# Swapping side chains on a minibinder for a Lidleunavirus protein

The target is the DUF1064 domain-containing protein from Lidleunavirus.

Target sequence: MWNYGKKTEYNNCKFDSLKELTFYQRFCEEYDNPESKFVVKVHPSYDIIDKFEIAPGLIFRSAKFTPDIVITDYQGNLLHVYDVKNSFTAYGVDAAAKLRFKLFTKRYGIPVECVVVKKNSFKVKVFGTTKKTEIHEFTNFKYDWKEAL

Starting binder: MKLTPDERAALERQLEKSAARFARLHPGLTRAESVAILGVRLKRYFVERGSPFKDVSLEQIRAILRQIFGV

Structure prediction before any mutation:
């Protein structure tokens, strides 16, 4: 079956693809409630380069990164930053994406975890480390992000 | 916000379930702390997720929670 990303509104959130929505529904929605210790954010926006001026009145806009799902605690500490992909290949994760991930990680001190969704689990890969990172597989997000390195 | 009797009953049922779960997950909180914390979280959640109860005030939510927690 041919997989195209299709925008779908669910829980007052717009998802850019079916795989993104699937990741949310299978692994995140259970914790997206006021009782859990987790905060589930869909498409939060993060500045990765602040706006800056190179001459009087000549201002460059900020560069932003919008991960698909971010898990925090109620103190705002980042626990996981997820970006859902069709695959870990260069077609699934391009150079521009990897650059944005690196800029985000440098600024916020946490890696972007690229996700490929499976039926009962999800695979995670972190790009851009000096060590060869392996693909890890999880059934929930309660692990420490360092386990995905 | 003014609620019909059916809407009020639905809200109360949702808050009863939420309070029971919150108490299980946060056994170290006092009843007063639970009302204060869960009330803010419920209000934020209702607004962010577009609940039918998004316009219910924090005061209304906390009043119901006080009854549930016995505060």

Every structure and binding outcome here is a model's prediction, and none has been measured in the lab.

1. What do Arg41Tyr, Tyr45Leu and Glu48Phe do to the binder's second helix? Result: computed binding drops sharply against the starting design, our first incumbent. Originally, Arg41 hydrogen bonds to the backbone of the target's Pro34 and Ser36, Tyr45 rests on target Asn33 and Pro34, and Glu48 makes a backbone hydrogen bond to target Asn12. The variant has no reliable pose, so the damage cannot be traced to one swap.

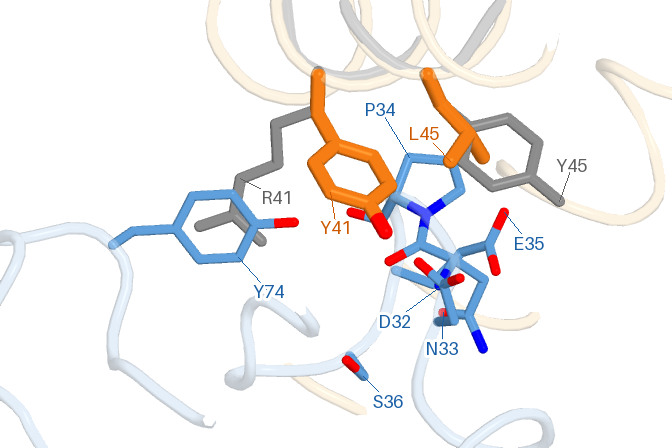
Arg41Tyr and Tyr45Leu laid onto the earlier pose near target Pro34 and Ser36, with old side chains gray, new ones orange and target residues blue. Only one of the repeated predictions is pictured each time, with dashes for its possible hydrogen bonds; the text goes by what most predictions agree on, which may be fewer bonds.

2. How about Arg21Lys, in the first helix, with Tyr45Phe? Result: computed binding holds about level, and the incumbent stays. Lysine preserves the salt bridge to the target's Glu35, while phenylalanine still covers target Asn33 and Pro34 and also touches Asp32. The tyrosine hydroxyl seems dispensable.

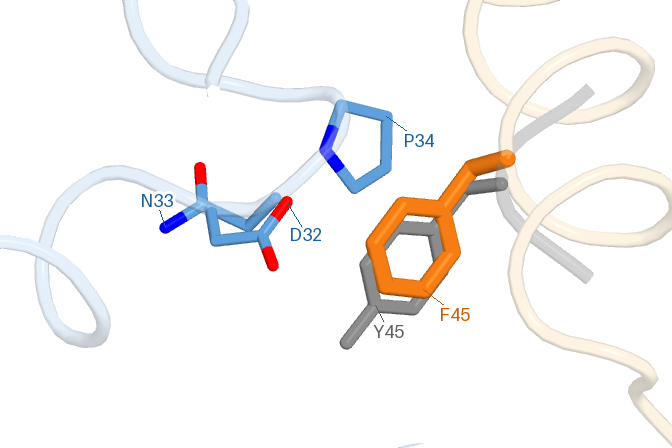
Tyr45Phe beside target Asp32, Asn33 and Pro34.

3. What happens with Arg41Glu, Tyr45Leu and Glu48Leu? Result: there is a large fall in computed binding. Again the model cannot place the binder with confidence. Both this variant and the first give up Arg41's backbone hydrogen bonds and the ring at 45, and either loss could matter.

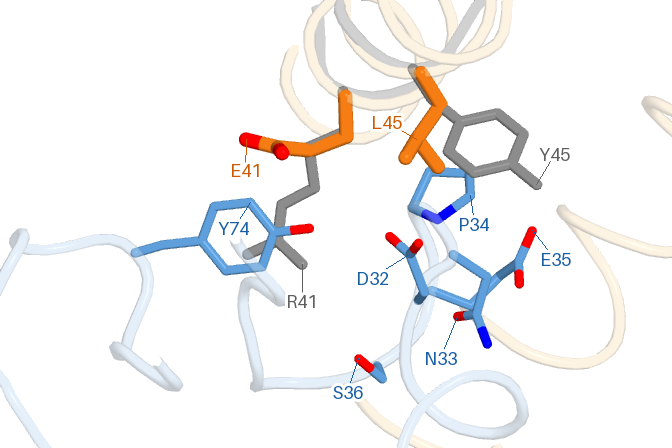
Arg41Glu and Tyr45Leu laid onto the earlier pose near target Asn33, Pro34 and Ser36.

4. And Tyr45His together with Glu48Lys? Result: computed binding goes up, making this the incumbent. His45 touches only the target's Pro34. Lys48 keeps the backbone bond to target Asn12, adds a salt bridge to Asp32 and hydrogen bonds to the Val40 backbone, while the binder's Arg49 moves its own backbone contact from Val40 to Asp32. Replacing an acid with a base near Asp32 plausibly helps, though neither swap is tested alone.

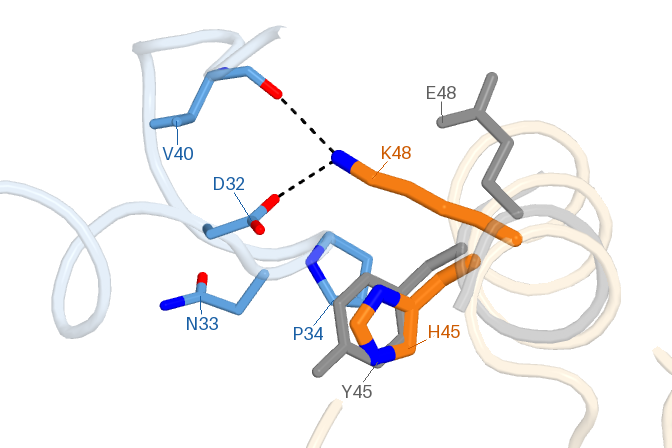
Tyr45His and Glu48Lys with target Asp32, Pro34 and Val40.

5. Where do Arg41Lys and Lys48His take the design? Result: computed binding goes down steeply, and the pose shifts. Lys41 still reaches the target's Ser36 backbone but lacks arginine's hydrogen bond to Pro34 and its packing on Tyr74. His48 finds no steady partner, and the binder's Arg49 lets go of target Asn11 and the Asp32 backbone. Lysine keeps the charge at 41, but may be a poor stand-in for arginine's broad hydrogen-bonding tip.

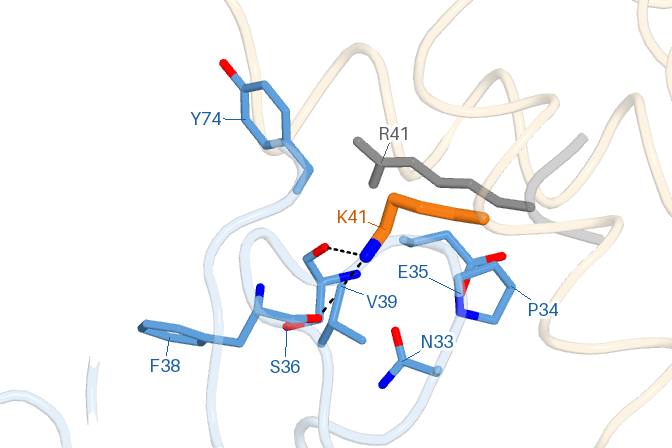
Arg41Lys near target Pro34, Ser36 and Tyr74.

6. What if Ser18Asp, in the first helix, joins Lys48His and Arg49Lys? Result: computed binding rises, and all three swaps are carried forward. In a shifted pose, His48 lies against the target's Val39 and Tyr74, while Lys49 pairs with Asp32 and bonds to the Val40 backbone. Asp18 trades serine's hydrogen bond to target Glu35 for packing on Pro34. Glu35 now takes a hydrogen bond from the binder's His26 and a salt bridge from Arg41 instead of Arg21. Since Lys48His also appears in the previous variant, its value seems to depend on its neighbors.

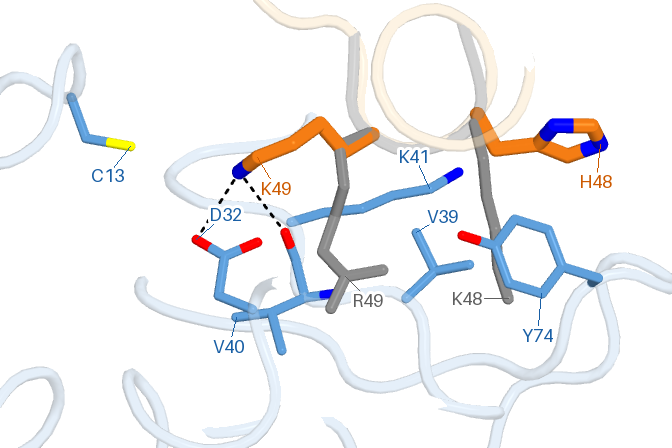
Arg49Lys and Lys48His near target Asp32, Val39, Val40 and Tyr74, with the old binder laid onto the new pose.

7. How does the binder respond to Arg21Ala and Leu38Tyr? Result: computed binding ends up far below the incumbent's, with no dependable pose. Arg21 had rested on the target's Asn33 and Glu35, and Leu38, in the second helix, only grazed Pro34 and Glu35. Alanine may leave a gap, or tyrosine may crowd that target loop.

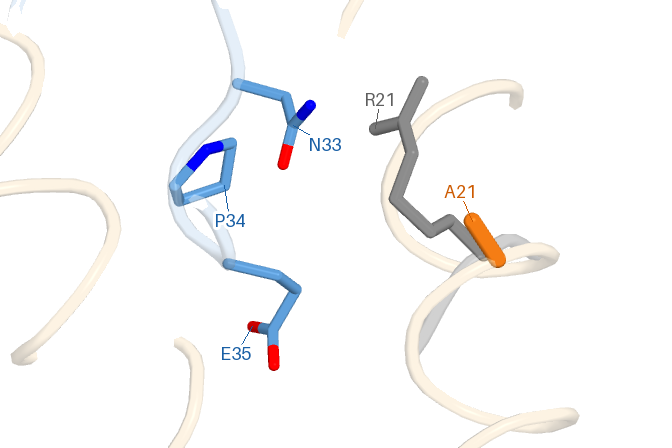
Arg21Ala laid onto the earlier pose beside target Asn33, Pro34 and Glu35.

8. What comes of Ala10Glu and Leu25Phe in the first helix, plus Arg44Asn in the second? Result: computed binding takes a large step down. Glu10 gains packing on the target's Asn12, but Phe25 loses leucine's contact with Glu35. The shorter Asn44 gives up arginine's bond to the target's Pro34 backbone and scarcely reaches Tyr74. These losses apparently outweigh new links from the binder's Lys17 to target Glu29 and from His45 to Tyr74.

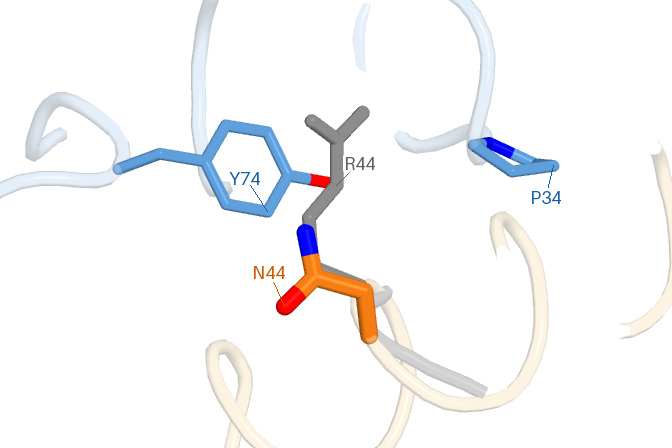
Arg44Asn with target Pro34 and Tyr74.

9. What about Lys2Glu, near the N-terminus, and Gln67Arg, in the third helix? Result: computed binding is essentially unchanged, so the incumbent remains. Neither position steadily touches the target before or after, which probably explains the indifference to charge.

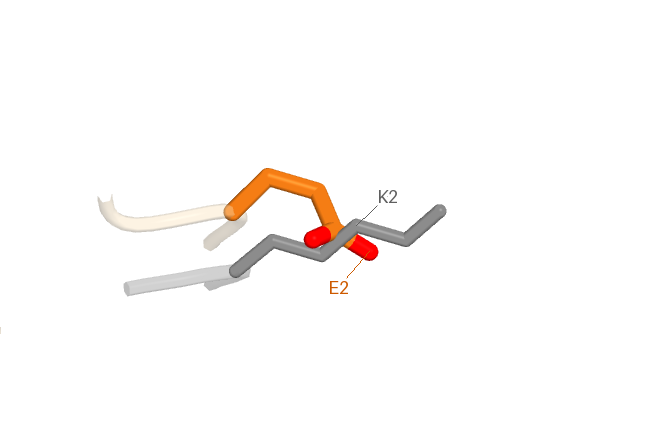
Lys2Glu, with no target residue close enough to draw.

10. What follows from Leu25Gly and His45Tyr? Result: computed binding falls a long way. Gly25 has no side chain to set against the target's Glu35, and glycine can also loosen a helix. Tyr45 covers target Asp32, Asn33 and Pro34, but the pose moves. The binder's His26 loses its bond to Glu35, Arg44 its bond to Pro34, and His48 its packing on Val39.

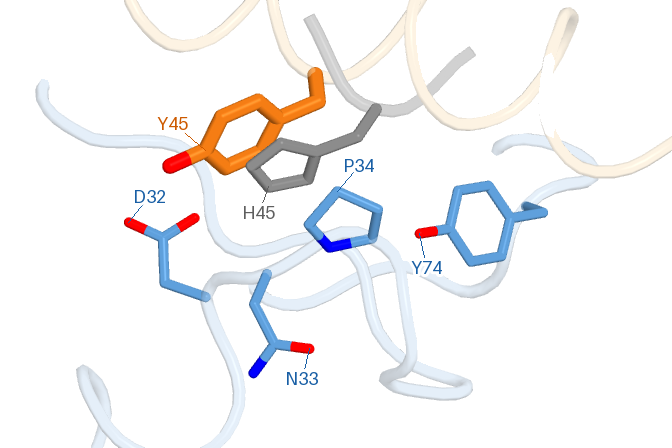
His45Tyr beside target Asp32, Asn33 and Pro34.

11. How do Phe22Lys and Leu42Gln fare? Result: down goes computed binding, by a wide margin, and no trustworthy pose emerges. Phe22 in the first helix had lain against the target's Glu35, and Leu42 in the second against Pro34. Polar replacements may spoil that nonpolar surface or the packing between the binder's helices.

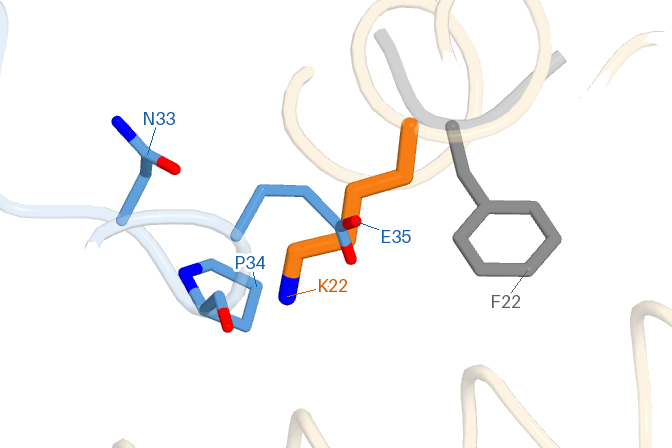
Phe22Lys laid onto the earlier pose near target Asn33, Pro34 and Glu35.

12. What is the effect of Leu25Tyr with Arg44Ser? Result: computed binding is much lower. With the pose uncertain, only the old contacts are known: Leu25 on the target's Glu35, and Arg44 on Tyr74 and the Pro34 backbone. As in variant 8, a ring at 25 arrives with a shorter side chain at 44, so their effects stay entangled.

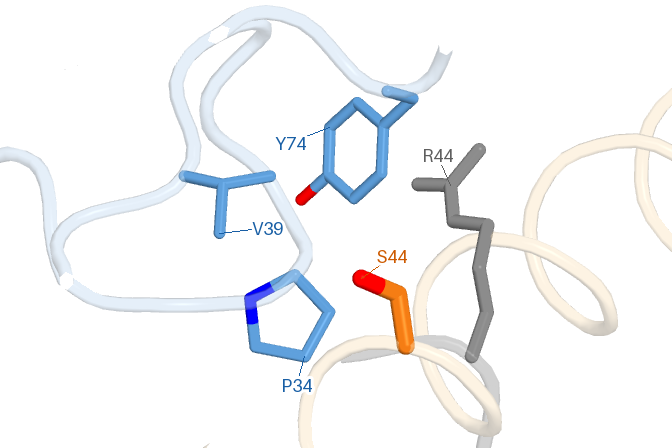
Arg44Ser near target Pro34, Val39 and Tyr74.

13. What do Leu38Ile, Lys49Pro and Phe53Tyr bring? Result: computed binding declines heavily, and the binder has no convincing placement. Leu38 had brushed the target's Pro34, and Phe53, in the loop after the second helix, had rested on target Asn12. Proline is a natural suspect, since it cannot reproduce Lys49's bonds to target Asp32 and Val40 and tends to disrupt helices.

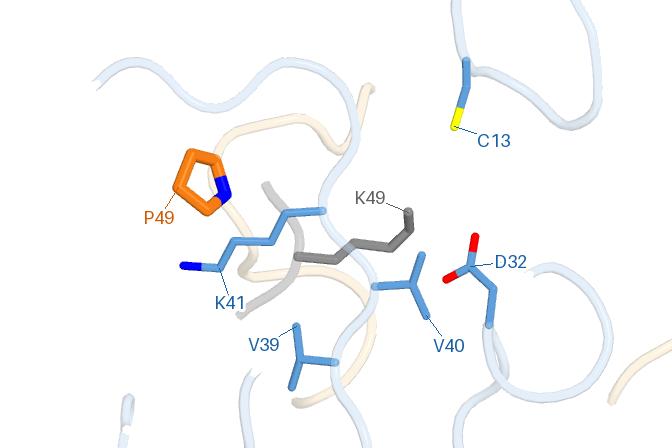
Lys49Pro laid onto the earlier pose near target Asp32 and Val40.

14. And Leu25Tyr paired with Phe53Leu? Result: computed binding again drops a great deal. Tyr25 still meets the target's Glu35, Leu53 keeps just a faint touch on Asn12, and the binder's His45 gains a hydrogen bond to Tyr74. These modest changes do not explain so large a fall.

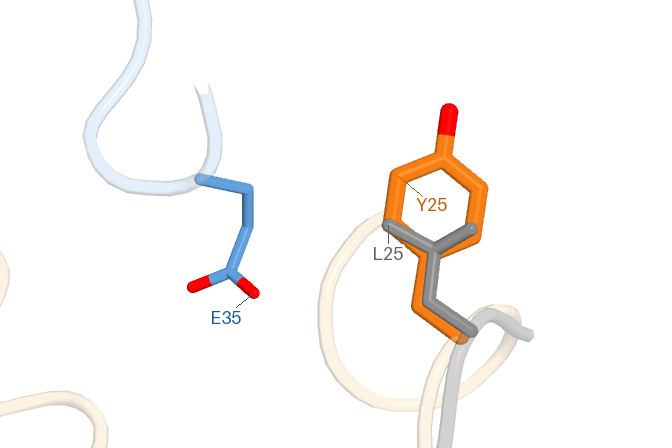
Leu25Tyr next to target Glu35.

15. What happens when the second helix takes Ile37Glu and Leu42Ala? Result: computed binding climbs, and this variant becomes the incumbent. Position 37 has no steady target contact either way, and Ala42 only skims the target's Pro34, where leucine packed. The binder's His45, however, gains hydrogen bonds to target Asp32 and the Asn33 backbone. The smaller residue at 42 may let the histidine settle, though a contribution from Glu37 cannot be excluded.

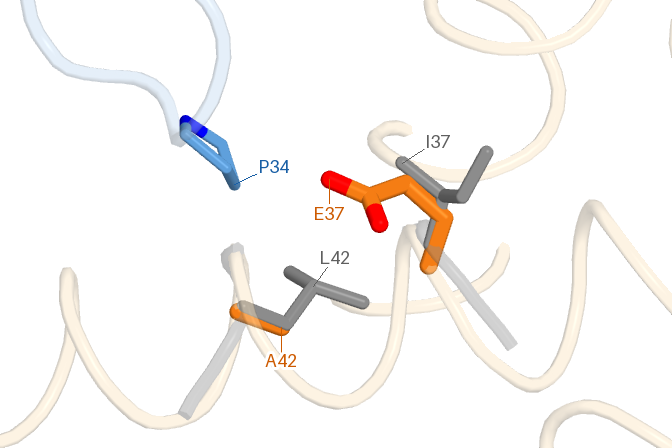
Leu42Ala and Ile37Glu with target Pro34.

16. How do Asp18Met and Leu38Asn compare? Result: computed binding goes down. Met18 rests on the target's Pro34 as aspartate did, but Asn38 loses leucine's packing there. The binder's His45 also gives up its hydrogen bonds to target Asp32 and Asn33, merely leaning on Asp32 instead, which may account for some of the decline.

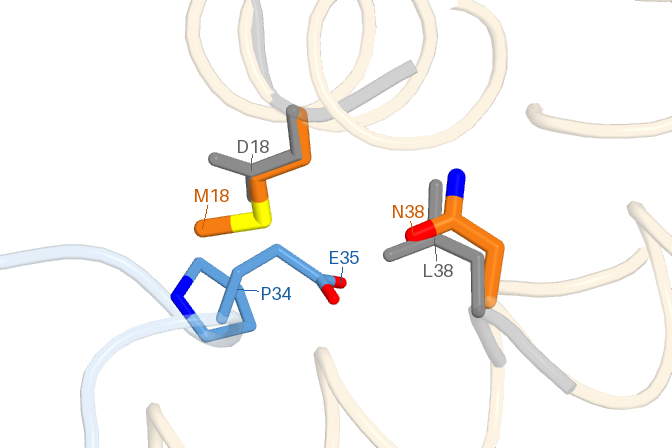
Asp18Met and Leu38Asn near target Pro34 and Glu35.

The best design overall is variant 15, with a confidently predicted interface and computed binding far above the start. It carries Ser18Asp, Ile37Glu, Leu42Ala, Tyr45His, Glu48His and Arg49Lys.

Final binder: MKLTPDERAALERQLEKDAARFARLHPGLTRAESVAELGVRAKRHFVHKGSPFKDVSLEQIRAILRQIFGV

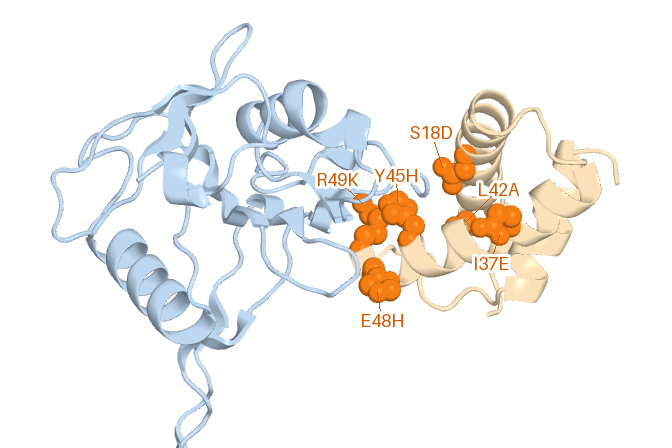
The final complex, with the target pale blue, the binder pale orange and side chains that differ from the start as orange spheres.

So what does this target want? The predictions favor a binder that surrounds the target loop from Asp32 to Glu35. For the target's Glu35, that means a salt bridge from Arg41, a hydrogen bond from His26, and packing from Arg21, Phe22 and Leu25. For its Asp32, it means a positive charge at 49 and a hydrogen-bonding histidine at 45. Target Pro34 sits against the binder's Asp18, Leu38 and His45, with small alanine accepted at 42. At the edges, the binder's Arg44 and His48 cover target Tyr74, His48 also reaches Val39, Phe53 rests on Asn12, and Gln14 and Lys17 hydrogen bond to Asn12 and Asn11.

The predictions argue against replacing Arg41, Leu25 or Leu38, shortening Arg44, making 22 and 42 polar together, or putting proline at 49. Each of those changes came with other swaps, so these warnings apply most firmly to the combinations tried.